Designing a nanobody against a Paenibacillus OmpR/PhoB-type domain

A protein surface that mixes hydrophobic side chains, charged groups and exposed backbone poses a problem of chemical matching. A binder must cover the nonpolar parts while giving each polar group it buries a partner to make up for the displaced water. The site considered here, on an OmpR/PhoB-type domain-containing protein from Paenibacillus, spreads such a mixture across helices, strands and loops.

Target sequence: MKINFNSIRILEEVIVGKNLSFHFAGHYIVRNGEVNLLTLTENKLLVFFITNIGKRISIKEIIKYMEKHSLYCSEQNLYVYISRLRKKLENDPKNPEFLINMRPGYIFLLENSNEHTT

Starting nanobody: QVQLVESGGGLVQAGGSLRLSCAASGFTNPVWRMEWYRQAPGKEREGVAAIQLGGHGTRYADSVKGRFTISRDNAKNTVYLQMNSLKPEDTAVYYCNVKTISEDGIVDNYWGQGTQVTVSA

A model of the two together, with the target as the first chain:
């Protein structure tokens, strides 16, 4: 199926940064034109971060959210999920721009927006 | 209670400018995207411009690129559509659409009542 990028359509996407988008209904990320599939767990976790942009989410809160949605999550496997998400989102997973450590948890940021006021 | 208030429409001569506003309030889920649509008599509703309210991202219909600019004012929770070099073909009712997303990943759409833009030759 071709996606028409030259006209406005209702797409279930979030623009994370330049050439980087999260397609939450389709369970994938597009980075520099390449599609990266997400597992059900990775997709649900990223939705949680997107609905809390700019807010620190503690590890406890993440575990509670995942349990609410019948997904297994412990502190140990959360570290693995975060690592896998970073590999798909970040230009350099070792120096993340979007999914950042913020003790006692994480914060998700979008690329800086330009504000236009008149 | 969710409210969308559009304003700024009117009658203008070809080549002129108008600025539309859409003020949004009363949302309990994050607003992630606001869009402008238009519908001329006898035509299907079409997308005009979109802006993502978190981060950076805008999109435009090909017919308005270079003439229309979408922007936002976070302090007023308001999105604007600056329309320059207006043509009679731009005559339509312009609608604001707000998209929210719940933590469950459920998307909701909210529509304004519309504001008339009329461009005379």
């Amino acid at each position: 199926m071709k996606i028409n990028f030259n006209s406005i359509r209702i797409l279930e996407e979030v623009i994370v940064g330049k050439n980087l988008s999260f397609h939450f209904a389709g369970h994938y990320i597009v980075r520099n034109g390449e599609v990266n599939l997400l597992t059900l767990t990775e997709n649900k976790l990223l939705v949680f971060f997107i609905t809390n942009i700019g807010k620190r989410i503690s590890i406890k809160e993440i575990i509670k959210y995942m349990e609410k949605h019948s997904l297994y999550c412990s502190e140990q496997n959360l570290y693995v999920y975060i690592s896998r998400l970073r590999k798909k989102l970040e230009n350099d997973p070792k120096n993340p721009e979007f999914l950042i450590n913020m003790r006692p948890g994480y914060i998700f940021l979008l690329e800086n927006s330009n504000e236009h006021t008149t | 209670q969710v409210q969308l208030v559009e304003s700024g429409g009117g009658l203008v001569q070809a080549g002129g400018s108008l600025r539309l506003s859409c003020a949004a309030s009363g949302f309990t889920n994050p607003v992630w995207r606001m869009e402008w649509y238009r519908q001329a008599p006898g035509k299907e509703r079409e997308g005009v411009a979109a802006i993502q309210l978190g981060g950076h991202g805008t999109r435009y219909a090909d017919s308005v690129k270079g003439r229309f600019t979408i922007s936002r004012d976070n302090a007023k929770n308001t999105v604007y559509l600056q329309m320059n070099s207006l043509k009679p073909e731009d005559t339509a009712v312009y609608y604001c659409n707000v998209k929210t997303i719940s933590e469950d990943g459920i998307v909701d759409n909210y529509w304004g009542q519309g504001t008339q833009v009329t461009v005379s030759a």

Everything said here about binding, structures and outcomes alike, comes from computation and has not been measured. Residues are numbered sequentially along each chain, without an antibody numbering scheme. The nanobody has three binding loops, CDR1 to CDR3, supported by a framework. Each trial makes a replacement in the baseline, the best design so far, and is judged against it.

Trial 1. L53A shortens a leucine in CDR2, and predicted binding is reduced. The leucine has no steady contact with the target, yet with alanine in its place the nanobody cannot be positioned with confidence. The contacts do not explain the loss, although the leucine may help to shape its loop. The starting design remains the baseline.

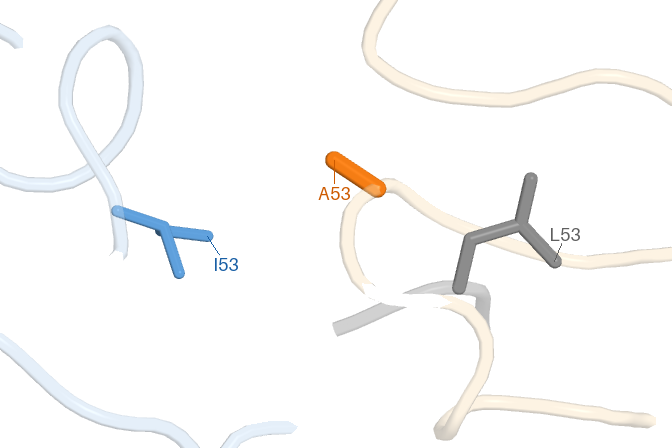
The L53A replacement, with the old side chain in gray, the new one in orange and target residue I53 in blue. In every panel, a dashed line is a polar contact in that particular model; the description keeps to bonds found in a majority of the models.

Trial 2. S102D, in CDR3, is predicted to destabilize the complex. The serine only grazes V47 and T51 on a target helix, and the aspartate variant has no reliable binding arrangement. A carboxylate is costly to remove from water, and these uncharged neighbours probably offer too little in return. Serine stays.

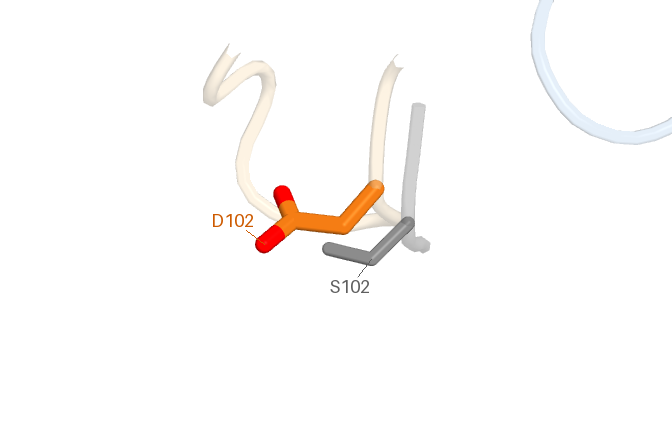
A close view of S102D in the nanobody.

Trial 3. G47A adds a methyl group to the framework and leaves predicted binding essentially unchanged. Glycine lies just within reach of target I8, whereas alanine rests against target F5. The new nonpolar contact brings no clear benefit, so the replacement is not carried forward.

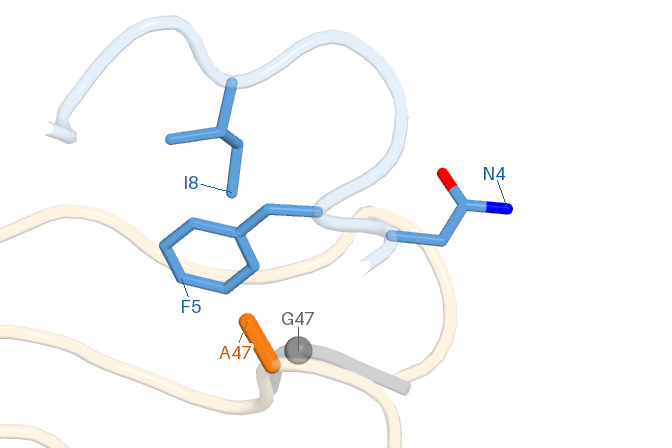
G47A beside target residues N4, F5 and I8.

Trial 4. With P30F in CDR1, the modelled interface improves. Proline only brushes target T51, but phenylalanine lies against both I50 and T51, suggesting that the larger ring covers helical surface the proline cannot reach. CDR2 also adjusts: its Q52 gains a hydrogen bond to the backbone of target E13, and its L53 and H56 meet target L110 and G17, respectively. The salt bridge from binder R59 to target E13 is lost. P30F enters the baseline.

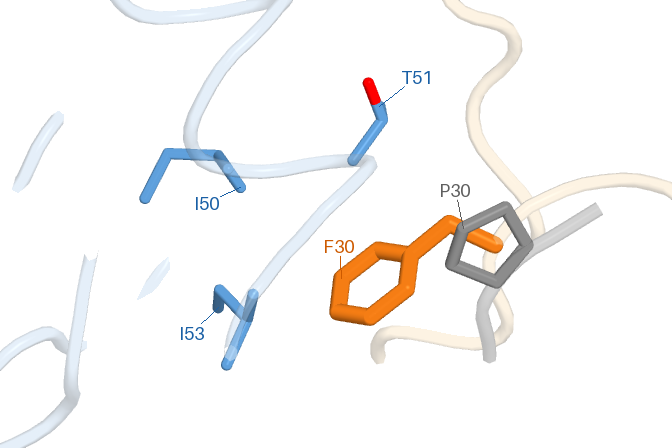
P30F with target residues I50, T51 and I53.

Trial 5. I101R places an arginine in CDR3, and the modelled interface deteriorates sharply. Isoleucine sits against the ring of target F24, while the arginine variant yields no dependable model of the complex. The likely cause is the introduction of a long, charged side chain into a hydrophobic contact. The baseline keeps isoleucine.

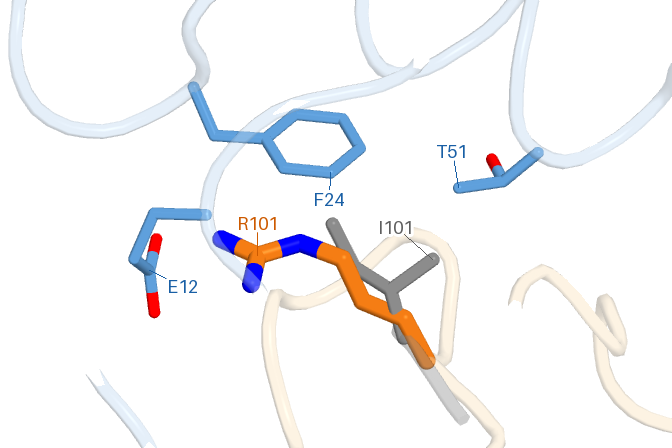
I101R among target residues E12, F24 and T51.

Trial 6. F30W enlarges the aromatic residue in CDR1 and is about level with the baseline by the score. Tryptophan keeps the contacts with target I50 and T51 and extends to target V14 and I53. Elsewhere, binder W32 gains a hydrogen bond to the backbone of target E13, and binder H56 leaves target S113. Broader coverage gives no net advantage, and phenylalanine is retained.

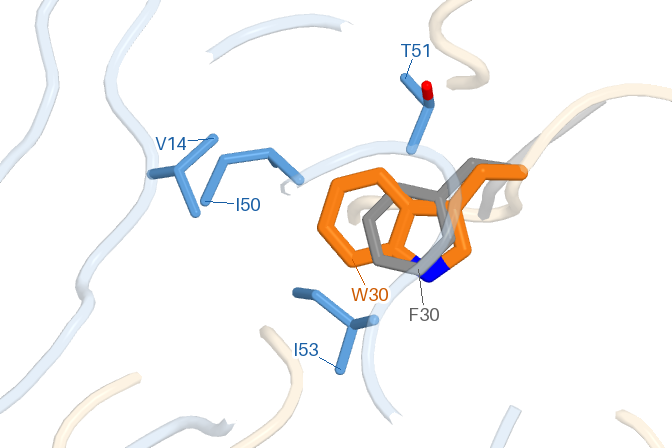
F30W with target residues V14, I50, T51 and I53.

Trial 7. Predicted binding is about the same after the framework replacement G47L. In this baseline glycine lightly touches target F5. Leucine finds no lasting partner, the nanobody shifts on the target, and binder H56 loses contact with target E111. The complex appears to accommodate the extra bulk by moving, and the replacement is set aside.

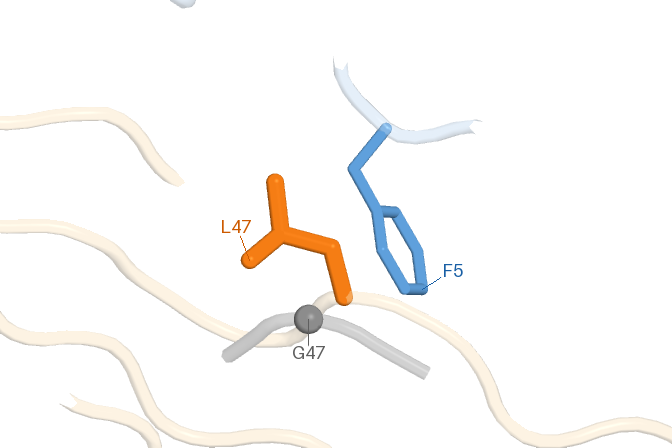
G47L near target residue F5.

Trial 8. G47D puts an acid at the same framework position, and the variant is inferior by the score. Where glycine only skims target F5, aspartate presses against target F5 and I8. Binder H56 again loses target E111, but that loss is tolerated with G47L. A more plausible cause is therefore the placement of a charge against hydrophobic side chains. Glycine remains.

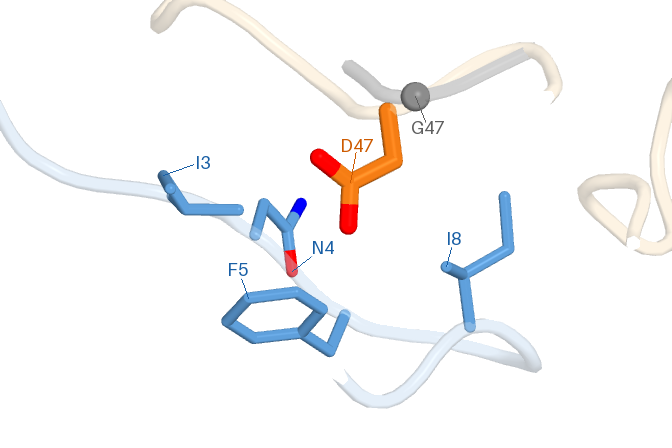
G47D with target residues I3, N4, F5 and I8.

Trial 9. The CDR3 replacement G105Y reduces predicted binding. Glycine makes marginal contact with target V47, whereas tyrosine packs against it and hydrogen-bonds to target N43. Binder W32 gains a bond to the target E13 backbone and binder E103 settles against target Y65, but binder H56 loses target K18 and E111. Those losses may outweigh the gains, or the loop may need the backbone freedom of glycine. The baseline stands.

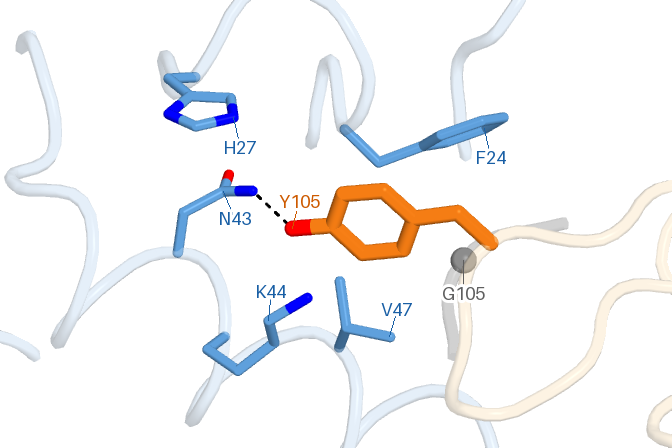
G105Y with target residues F24, H27, N43, K44 and V47.

Trial 10. I101L, an exchange of isomers in CDR3, is predicted to stabilize the complex. In the baseline, isoleucine contacts target F24 alone, while leucine spans F24 and T51. Binder W32 also gains its hydrogen bond to the target E13 backbone, and binder H56 parts from target S113. Leucine is similarly hydrophobic but branches farther from the backbone, so a better fit of shape is the likely explanation. The baseline becomes P30F+I101L.

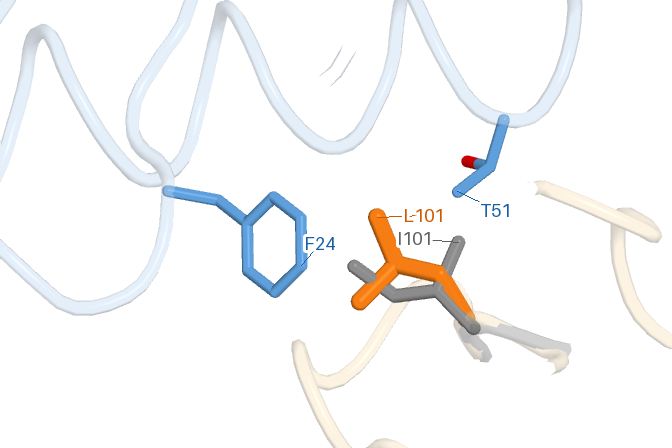
I101L beside target residues F24 and T51.

Trial 11. K99D reverses a charge in CDR3, with little effect on predicted binding. Lysine has no steady partner in this baseline, and aspartate forms a salt bridge with target R9. However, the nanobody shifts, losing the bond from its W32 to target E13 and the contact of its E44 with target K2. Gain and losses may cancel, and lysine is kept.

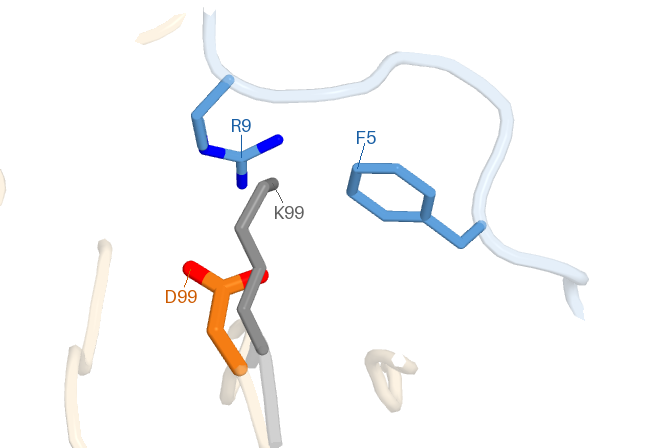
K99D with target residues F5 and R9.

Trial 12. S102G removes a CDR3 side chain, and the modelled interface is about as good as before. Like serine, glycine only grazes target V47 and T51. Binder D104 loses its salt bridge to target K68 and its hydrogen bond to target H69, while binder E44 leaves target K2. These interactions may thus contribute little on balance. The baseline is unaltered.

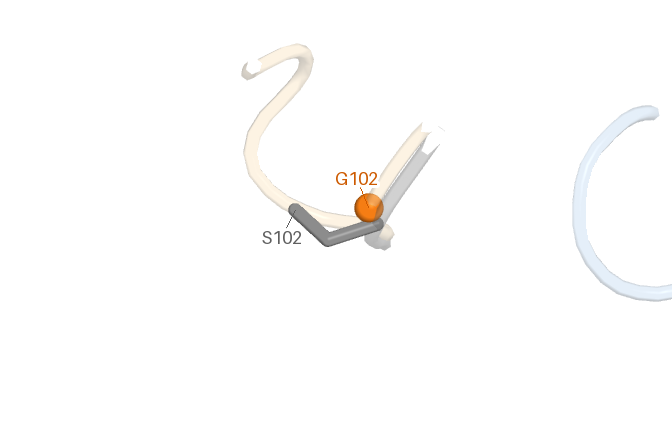
A close view of S102G in the nanobody.

Trial 13. K99R preserves the positive charge at this CDR3 position, and predicted binding is effectively unchanged. Lysine has no persistent contact, and arginine merely brushes target F5. Taken with K99D, this suggests that the position has no strong preference for either charge. Lysine stays.

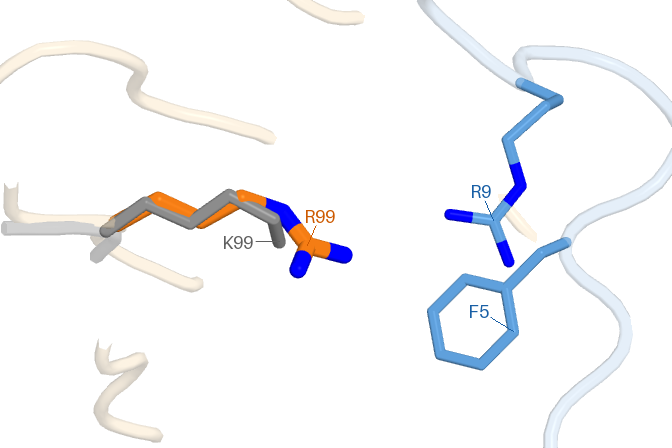
K99R near target residues F5 and R9.

Trial 14. G47F, in the framework, is neither superior nor inferior by the score. Glycine's slight contacts with target S7 and I8 give way to a ring with no steady partner. The nanobody moves, and its W32 bond to target E13 and E44 contact with target K2 disappear. As with leucine, added bulk does not become useful packing, and glycine is retained.

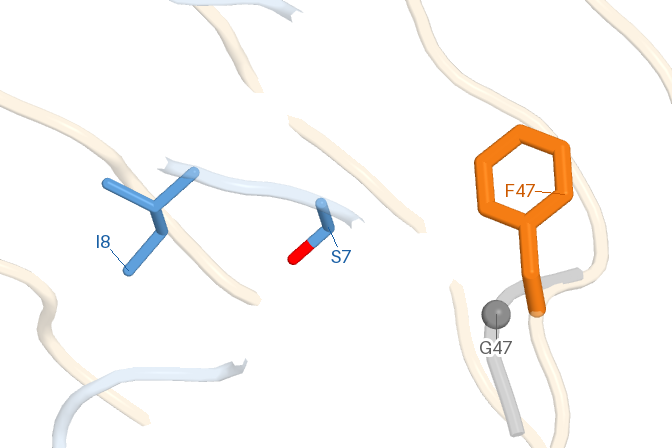
G47F with target residues S7 and I8.

Trial 15. S102A removes a hydroxyl from CDR3 without appreciably changing predicted binding. Alanine touches target V47 and T51 as lightly as serine does. Binder W32 loses its bond to target E13 and its packing against target V14, and binder E44 loses target K2. Small neutral residues seem interchangeable here, so serine remains.

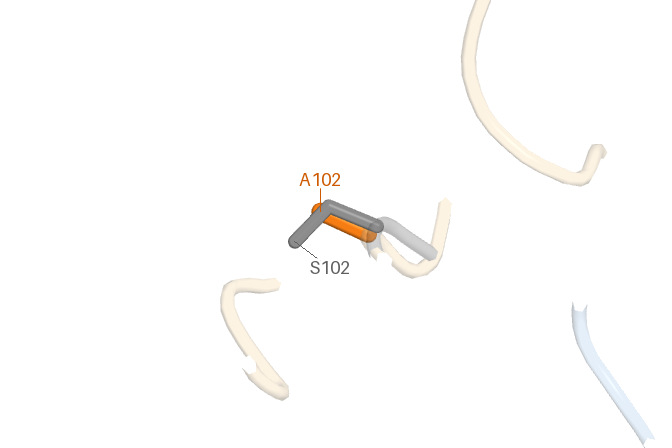
A close view of S102A in the nanobody.

Trial 16. F30W is repeated in CDR1, now alongside L101, and predicted binding is again about the same. Tryptophan adds target V14 and I53 to the I50 and T51 contacts of phenylalanine, while binder W32 loses its contact with V14. One tryptophan may simply be taking over surface from the other. The baseline keeps F30.

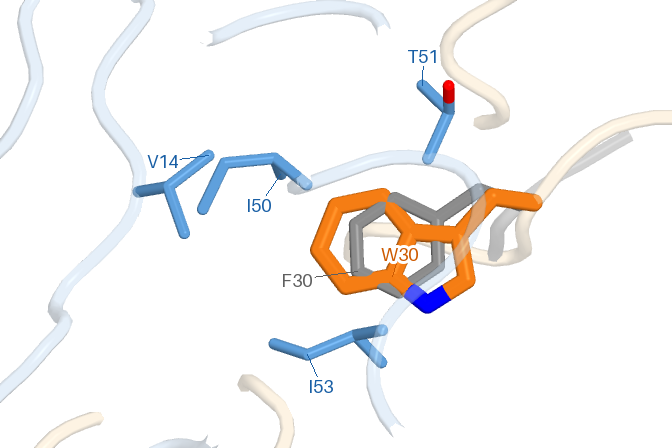
F30W among target residues V14, I50, T51 and I53.

Trial 17. V107N makes a CDR3 residue polar and is predicted neither to stabilize nor to destabilize the complex appreciably. Asparagine preserves valine's packing against target F24 and adds a hydrogen bond to target E12. Binder F30 reaches target V14 and binder A50 reaches target F5, but binder W32 loses its bond to target E13 and binder E44 leaves target K2. The new bond may only repay the cost of taking an amide out of water. Valine stays.

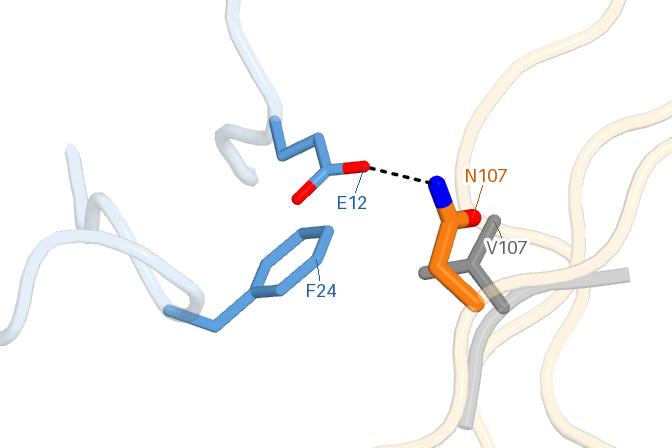
V107N beside target residues E12 and F24.

Trial 18. With Q52W in CDR2, the modelled interface deteriorates. Glutamine hydrogen-bonds to the backbone of target E13 and I15 and packs against I15. Tryptophan touches both residues but forms neither bond. Binder F30 and A50 gain contacts with target V14 and F5, while binder W32 loses its bond to target E13 and its packing against V14. Because S102A tolerates those same W32 losses, the missing glutamine bonds are the likelier cause. Glutamine is retained.

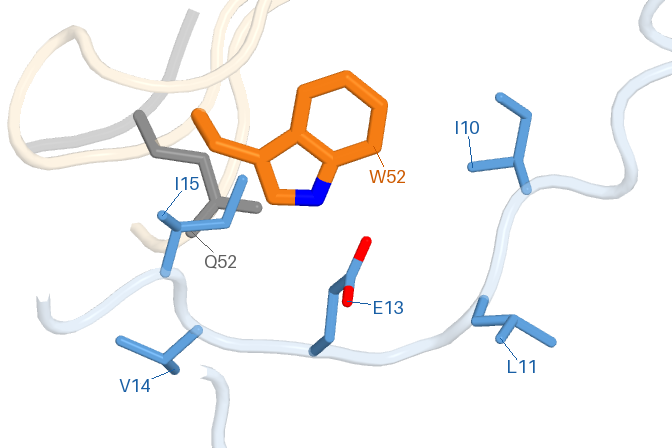
Q52W with target residues I10, L11, E13, V14 and I15.

The best design overall is P30F+I101L. It is far superior to the starting nanobody by the score, and its interface is predicted with moderate confidence.

Final nanobody: QVQLVESGGGLVQAGGSLRLSCAASGFTNFVWRMEWYRQAPGKEREGVAAIQLGGHGTRYADSVKGRFTISRDNAKNTVYLQMNSLKPEDTAVYYCNVKTLSEDGIVDNYWGQGTQVTVSA

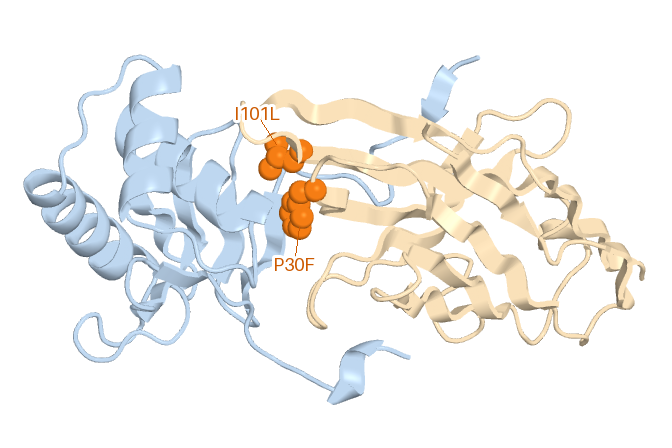
The whole final complex, with the target in pale blue, the nanobody in pale orange and the side chains introduced by P30F+I101L as orange spheres.

For this target, the predictions favor well-fitted nonpolar side chains over the patch formed by its F24, I50 and T51. Binder position 30 suits an aromatic ring, with phenylalanine sufficient and tryptophan no better. Position 101 suits leucine, which reaches target F24 and T51. Binder W32 and V107 also cover F24, although W32 is never replaced and position 107 accepts asparagine.

Along the target strand containing E13 and I15, the models favor glutamine at binder position 52, whose amide can bond to the backbone. They also prefer leucine to alanine at binder position 53, glycine to tyrosine at 105, and a small neutral residue at 102. Binder E103 and D104 supply polar contacts to the target helices, though those of D104 can be lost at little predicted cost.

The predictions chiefly disfavor charge against nonpolar surface, as with arginine at binder position 101 or aspartate at 47 or 102. Extra nonpolar bulk at 47 and a different charged residue at 99 bring no predicted gain. The favored binder fits the hydrophobic patch closely while keeping its hydrogen bonds to the target backbone.